Shaping a minibinder against a Brevundimonas ASCH domain protein

The target is an ASCH domain-containing protein from an unclassified Brevundimonas, possibly one domain of it: MAYIFSIKPEYCAQIFDGLKTVELRRRVSPRISVGSLMLVYETMPTKAITGVAVITSVNAMPLHSLWSVAEREGGILRDAFFSYFDGLEDGFAISIRSATKFPVPVPLSAMMEKYELQAPQSYREIPDHVTAALLRHGQISAGHQHSDPSGGRKSHTGFLRLAAA

The starting design is a helical minibinder of 67 residues: MEKLSPAELFVHFYQMMAKIGSEELMTPKERELWNMTPSEFAEWVEEQEKKLGKPMTLEELKEYLAQ

A model of the two together, with the target as the first chain:
Amino acid sequence: MAYIFSIKPEYCAQIFDGLKTVELRRRVSPRISVGSLMLVYETMPTKAITGVAVITSVNAMPLHSLWSVAEREGGILRDAFFSYFDGLEDGFAISIRSATKFPVPVPLSAMMEKYELQAPQSYREIPDHVTAALLRHGQISAGHQHSDPSGGRKSHTGFLRLAAA
Amino acid sequence: MEKLSPAELFVHFYQMMAKIGSEELMTPKERELWNMTPSEFAEWVEEQEKKLGKPMTLEELKEYLAQ
């Protein structure tokens, strides 16, 4: 099972740098299971799926307990945390592991054209076959060969030129 | 030897394929797994664990792919 989450660019950077290992949400469906994939949709200005992580736990807790977790693992400043949870007594910590940035981000235009996917308001479930296609798109032509074939090649030129470490 | 979930093994598999860089360079075993959905991969892991009699580790995934 997989879910696509909308996450602001500053927090996405922390996820892929390993500094943020907990995603915070006001509400989480009880159907989200441990071991689900989290596709990371990076919001404006990026507007693309930029990577994937694995959900390892989902815990509801009072905000004071949640802040203790978020302070260490959430990559969020105190004022932003309490503003986000304004009006609530409890919130959710979604622990993630194996966060992996895609060599080739999947832009919103491709999401809409190829898969009829819109940016989620918070998160949404993704069908299994669509998840596989998104993963292939994000990994395809990551190319460890940096040579640019000349002579009118039919290669996906953008992918070959994007083989950055 | 930390036990990884099937989803974690799947993500690691995709990272390994990214280093290869092209489907044309994949071996038959790599291509077989590459063509799987997350659910199919998880079922494949379960089948491998039955054959092994133990949990599949990342090292065992690498050994399978190296054959």

All structures and binding effects described here are computed, and none has been measured.

The target's site combines strands bearing Leu37, Val52, Val54 and Arg97, a loop bearing Thr100, and a helical stretch from Asp128 to Gln139. The binder's first helix lies across all three, while its segment from Trp34 to Ser39 follows the helical stretch. Each variant is compared with the baseline, the best design so far, and every substitution is in the binder.

What does Tyr14Gln/Gln15Lys do to the first helix? Predicted affinity falls. Tyr14 rests against the target's Leu135, Arg136 and Gln139, whereas Gln14 meets the target's Leu37 in a shifted pose. Lys15 trades a hydrogen bond to the target's Thr100 for a salt bridge with its Asp128, and the binder's Asn35 loses a backbone hydrogen bond to the target's Arg136. Losing the aromatic ring is a plausible cause, though the two substitutions are not separated.

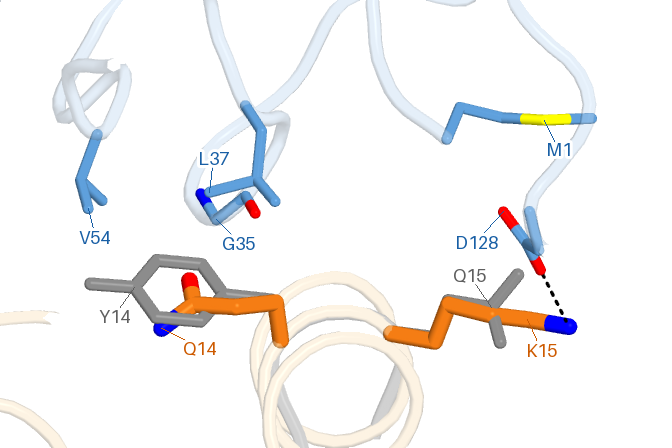
Tyr14Gln/Gln15Lys near the target's Leu37, Val54 and Asp128, with the old binder laid onto the new pose; in the close-ups, old side chains are gray, new ones orange and target residues blue. Here and below, any dashes link polar atoms that lie close in one sampled model; only those that persist from model to model count as bonds in the text.

How does Ala18Ser/Lys19Asn fare, further along that helix? Predicted affinity is about the same. Ser18 settles against the target's Gln139, which alanine only grazes, and Asn19 brushes its Leu160 and Arg161. The binder's Ile20 gains contact with that arginine, but Gln15 loses its hydrogen bond to the target's Thr100. These small changes may cancel, and the starting design remains the baseline.

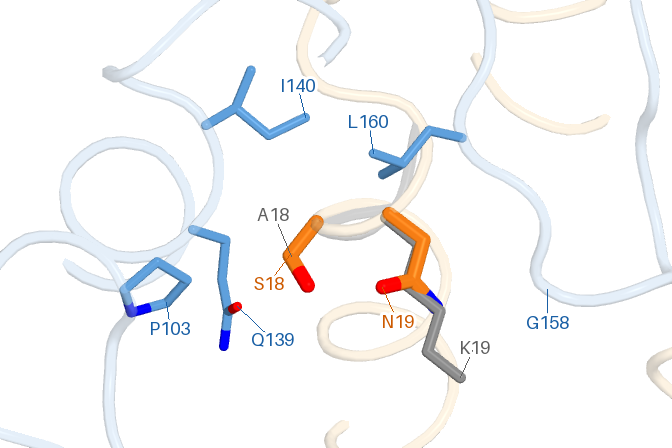
Ala18Ser/Lys19Asn near the target's Pro103, Gln139 and Leu160, with the old binder laid onto the new pose.

What happens with Phe10Trp/Ile20Glu? The modelled interaction gets much weaker, and no reliable pose emerges. In the baseline, Phe10 sits against the target's Leu37 and Leu135, while Ile20 has no lasting contact with the target. Tryptophan may be too bulky for that spot, or the new charge may disturb the binder itself; this pair cannot tell us which.

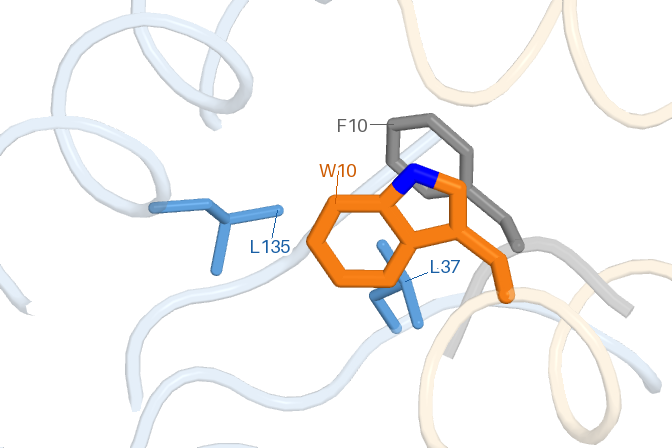
Phe10Trp with the target's Leu37 and Leu135.

And Gln15Asp on its own? The score hardly moves, so the baseline stays. Aspartate still lies against the target's Thr100 but gives up the hydrogen bond, while the binder's Ala18 comes to rest on the target's Pro103 and Gln139. That hydrogen bond appears dispensable.

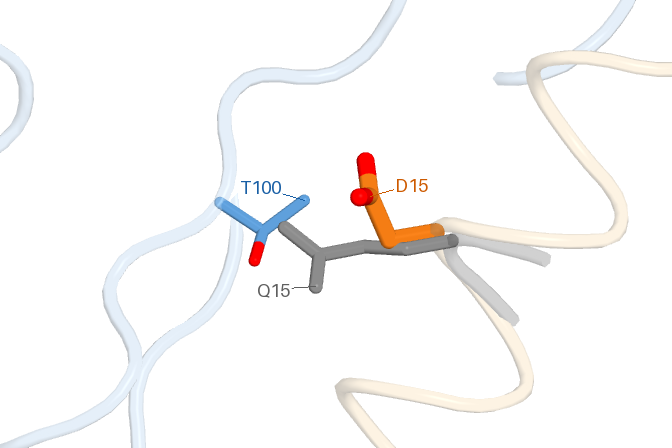
Gln15Asp beside the target's Thr100.

What comes of Ile20Gln/Pro38Arg? This is a far poorer predicted binder, whose placement is uncertain. Pro38, at the start of the binder's third helix, nestles among the target's Leu37, Asp128, Thr131 and Ala132, where a long, charged arginine would probably fit badly. However, both variants that replace Ile20 lose heavily, so a structural role for that residue is also possible.

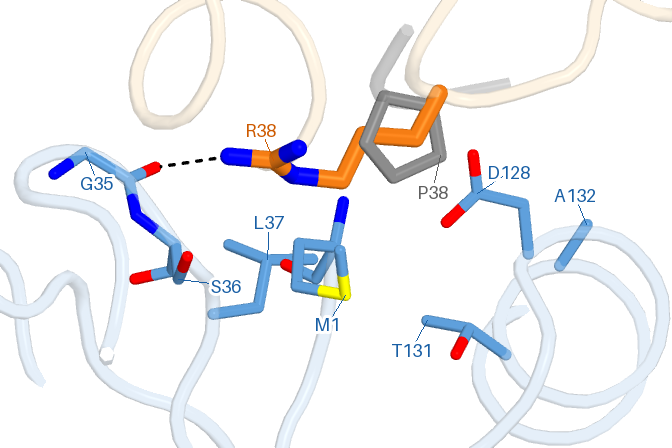
Pro38Arg among the target's Leu37, Asp128, Thr131 and Ala132.

How does the target respond to Val11Ile/Tyr14Phe? Predicted affinity rises, and this variant becomes the baseline. Val11 contacts the target's Val52, but in a shifted pose the larger isoleucine also reaches its Leu37, Ala53, Val54 and Thr100. Phe14 keeps tyrosine's partners on the target, Leu135, Arg136 and Gln139, without the hydroxyl. Fuller nonpolar packing is a likely explanation, although neither substitution can claim the gain alone.

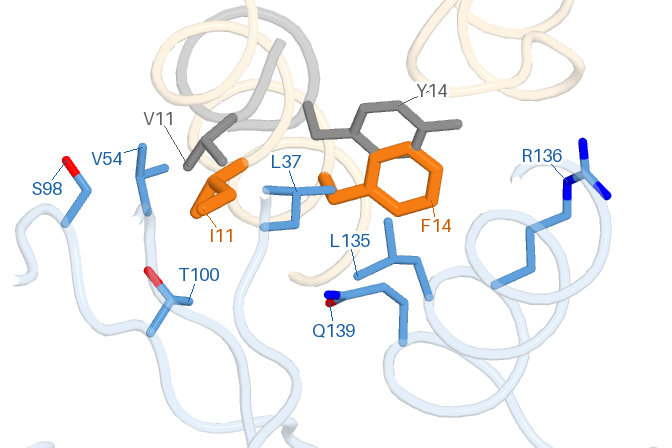
Val11Ile/Tyr14Phe with the target's Leu37, Val54, Thr100, Leu135, Arg136 and Gln139.

Does Glu30Met, in the second helix, make a difference? The modelled interaction is essentially unchanged, and the substitution is not kept. Glu30 forms a salt bridge with the target's Arg161, while methionine finds no stable partner. The bridge seems to contribute little, perhaps because the arginine lies in a loop near the target's end.

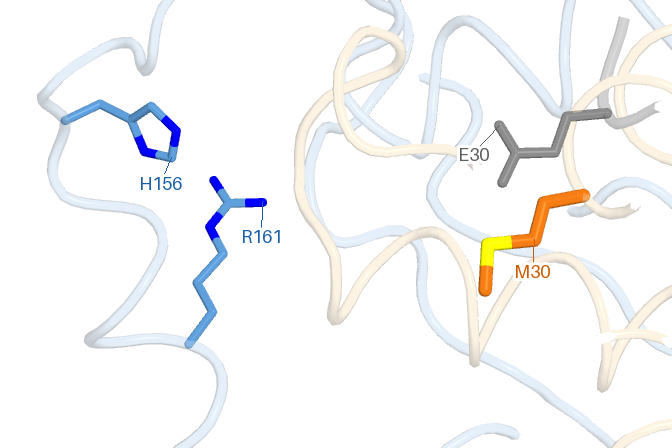
Glu30Met near the target's His156 and Arg161.

What about Thr37Ala, in the loop before the third helix? Predicted affinity decreases sharply. Threonine both hydrogen-bonds to the target's Asp128 and presses against it, whereas alanine only skims Asp128 and Ala132, and the pose moves. A threonine just ahead of a helix often caps it, so the loss may involve the binder's local shape as well as the contact.

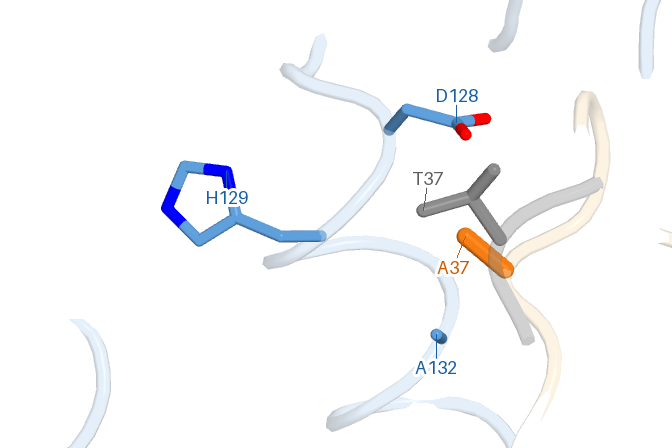
Thr37Ala with the target's Asp128, His129 and Ala132.

Where does Phe10Lys leave the design? It is inferior by the score. Lysine still lies against the target's Leu135, but the binder's Trp34 and Asn35 both lose their backbone hydrogen bonds to the target's Arg136. A flexible, charged chain presumably supports this nonpolar part of the interface less well than a phenyl ring.

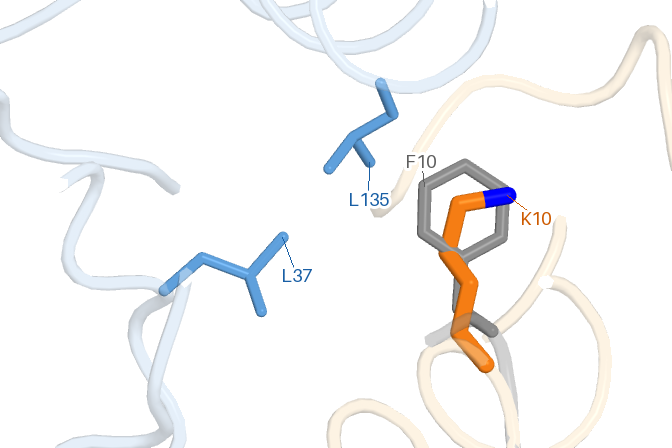
Phe10Lys with the target's Leu37 and Leu135.

What is the effect of Met36Asp? Predicted affinity falls steeply, leaving no dependable pose. This loop methionine makes only glancing contact with the target's Ala132 and Arg136, too little to explain the result. It may instead help hold the binder's loop in shape, a job that a short, charged aspartate would do poorly.

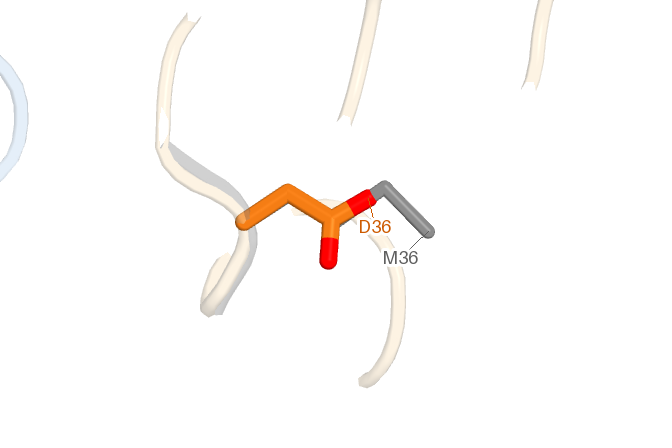
Met36Asp, with the variant laid onto the earlier design's pose and no target residue close enough to be drawn.

How does Ser39Lys, in the third helix, compare? It scores about level with the baseline, which is retained. Lysine keeps the backbone hydrogen bond to the target's Asp128 but loses serine's side-chain bond. The binder's Thr37 also loses its bond to Asp128, and Asn35 its bond to the target's Arg136. This tolerance suggests that the earlier cost of Thr37Ala involves more than a missing hydrogen bond to the target.

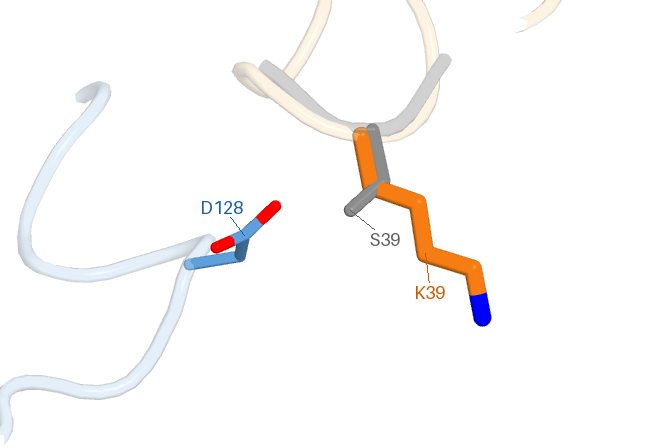
Ser39Lys beside the target's Asp128.

What does Gln15Ser bring? The modelled interaction gets stronger, and serine joins the baseline. Glutamine leans on the target's Thr100, while serine only lightly touches Thr100 and Gln139. Elsewhere, the binder's Lys3 gains a backbone hydrogen bond to the target's Arg97. A small, neutral side chain may let the helix settle more comfortably, which would fit the lack of gain from the short but charged aspartate in the earlier baseline.

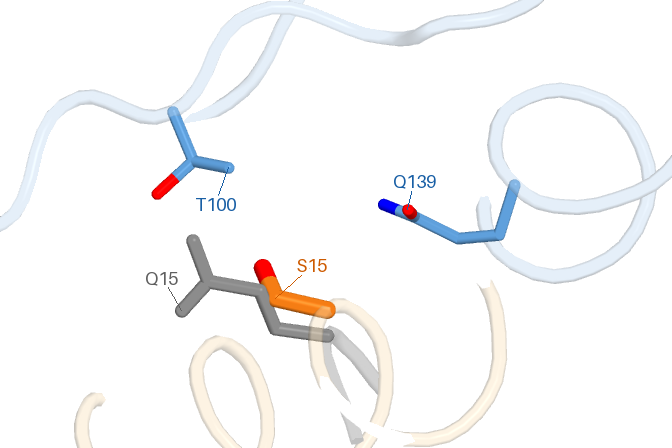
Gln15Ser with the target's Thr100 and Gln139.

And Ala7Asn, near the start of the first helix? Predicted affinity increases, so this substitution is carried forward too. Alanine rests on the target's Leu37 and Val54. Asparagine gives up Val54, keeps Leu37 and hydrogen-bonds to the backbone of the target's Gly35. Its amide apparently satisfies a polar group on the strand, something a methyl group cannot do.

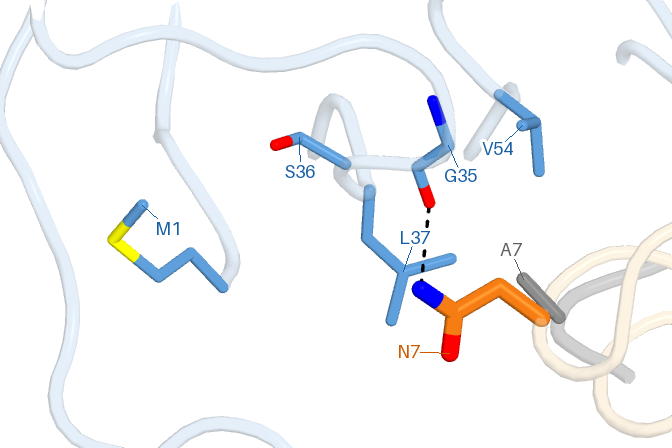
Ala7Asn with the target's Gly35, Ser36, Leu37 and Val54.

How is Met16Tyr received? The variant is a much poorer predicted binder. Met16 has no persistent target contact, and tyrosine merely brushes the target's Arg161, while the binder's Asn35 regains its backbone bond to the target's Arg136. These contacts do not account for the drop; the rigid ring might disrupt the binder's own packing.

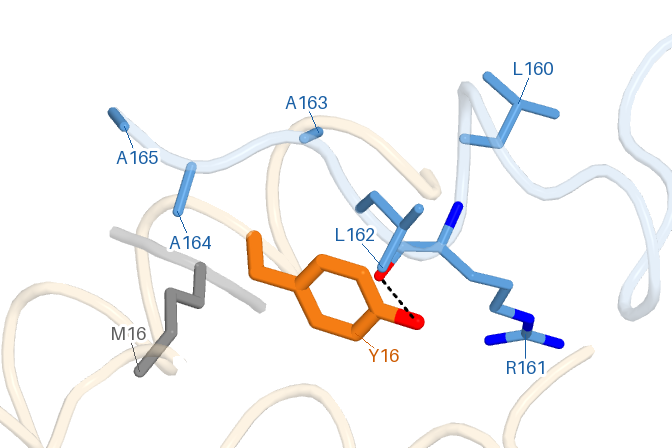
Met16Tyr beside the target's stretch from Leu160 to Ala165.

What follows from Glu8Asp/Lys19Asn? Predicted affinity decreases greatly. Asp8 keeps glutamate's contact with the target's Val54, its salt bridge to Arg97 and its hydrogen bond to Ser98, though its packing moves from Ser98 to Arg97. Position 19 only grazes the target's tail either way. The binder's Glu2 loses its own bridge to Arg97, and Ala18 leaves the target's Gln139. Since Lys19Asn appeared earlier in a neutral pair, suspicion falls on the shorter aspartate, which may pull the helix out of place, but this is not isolated.

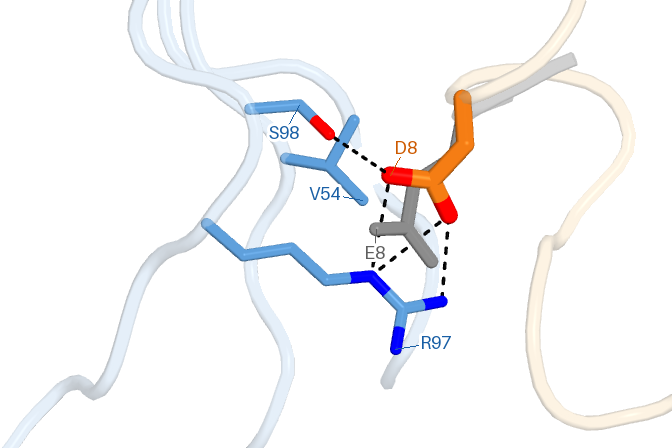
Glu8Asp with the target's Val54, Arg97 and Ser98.

What if the charge is reversed, with Glu8Lys? The modelled interaction becomes far weaker, and the binder has no well-defined placement. Lysine puts a positive charge where glutamate pairs with the target's Arg97 and bonds to its Ser98, so repulsion is a likely cause. Together with the aspartate variant, this suggests that both charge and reach matter here.

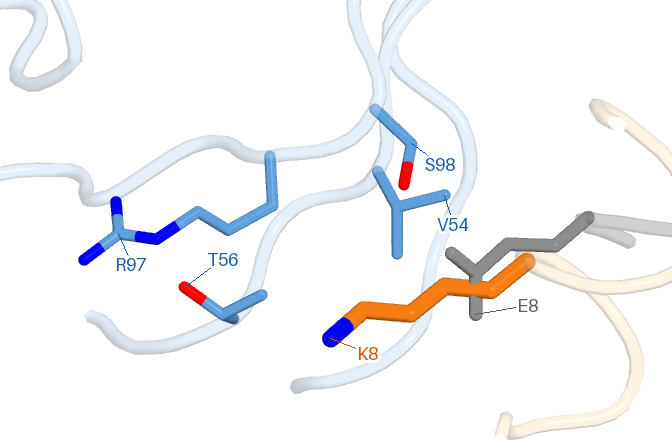
Glu8Lys with the target's Val54, Thr56, Arg97 and Ser98.

Does Lys62Gln, in the fourth helix, change anything? Predicted affinity holds roughly steady, and the baseline keeps lysine. Lys62 just reaches the target's Ala164, while glutamine makes no sustained contact. The binder's Leu25 also loses a backbone hydrogen bond to the target's Arg161, again hinting that contacts with this tail count for little.

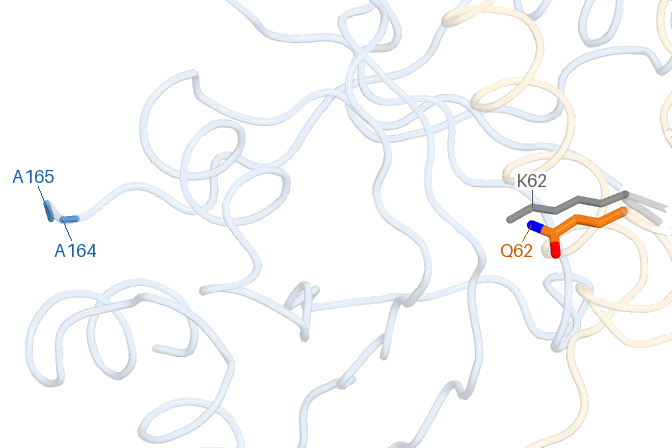
Lys62Gln near the target's Ala164 and Ala165.

How does Phe14Tyr/Lys62Leu turn out? It is a poorer predicted binder than the baseline. Tyr14 meets the same target residues as phenylalanine, Leu135, Arg136 and Gln139, and Leu62 loses lysine's faint touch on the target's Ala164. The contacts offer no clear explanation. Because glutamine is tolerated at position 62, the restored hydroxyl may be the liability, though an effect of the leucine cannot be excluded.

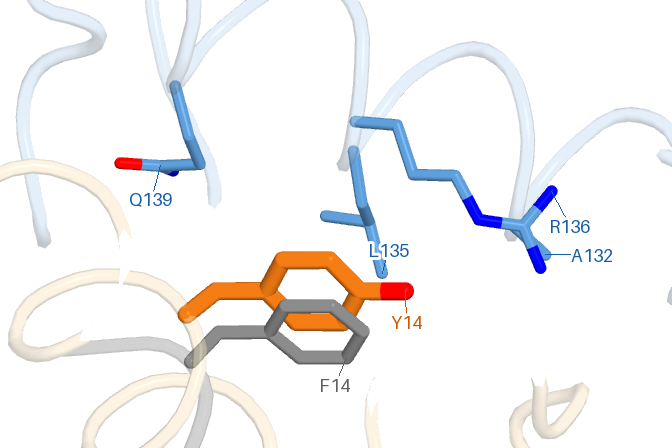
Phe14Tyr with the target's Ala132, Leu135, Arg136 and Gln139.

The best design overall carries Ala7Asn/Val11Ile/Tyr14Phe/Gln15Ser. It is far superior to the start by the score, and its interface is predicted with confidence.

Its sequence is: MEKLSPNELFIHFFSMMAKIGSEELMTPKERELWNMTPSEFAEWVEEQEKKLGKPMTLEELKEYLAQ

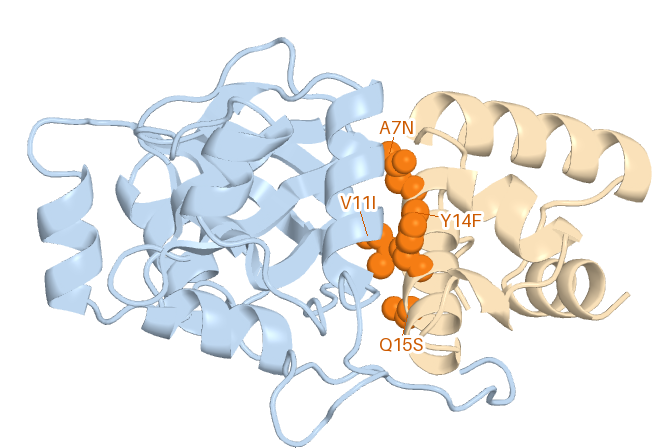
The final complex, with the target in pale blue, the binder in pale orange and the side chains that differ from the start as orange spheres.

So what does this target want from a binder? The predictions favor a first helix with a closely fitted nonpolar face: phenylalanine at binder position 10 against the target's Leu135, isoleucine at 11 against its Leu37, Val52, Ala53 and Thr100, and phenylalanine at 14 against its Leu135, Arg136 and Gln139. The evidence for 11 and 14 comes from paired substitutions. Beside that face, they favor asparagine at 7 to bond with the target's Gly35 backbone, glutamate at 8 to reach its Arg97 and Ser98, and a small, neutral serine at 15.

Along the target's helix, the favored design keeps Trp34 against the target's Arg136, Gln139 and Ile140, although this tryptophan is never varied. It also keeps Thr37 and Pro38 against the target's Asp128 and Ala132. Binder positions 30, 39 and 62 each accept a replacement with little predicted effect.

The predictions argue against lysine at binder positions 8 or 10, alanine at 37, tyrosine at 16 and aspartate at 36. Less certainly, because they come in pairs, they discourage aspartate at 8, tryptophan at 10, glutamine or tyrosine at 14, arginine at 38 and polar replacements for Ile20. Hydrophobic residues that hardly meet the target, such as the binder's Met16 and Met36, are best preserved, since they may support the shape that presents these contacts.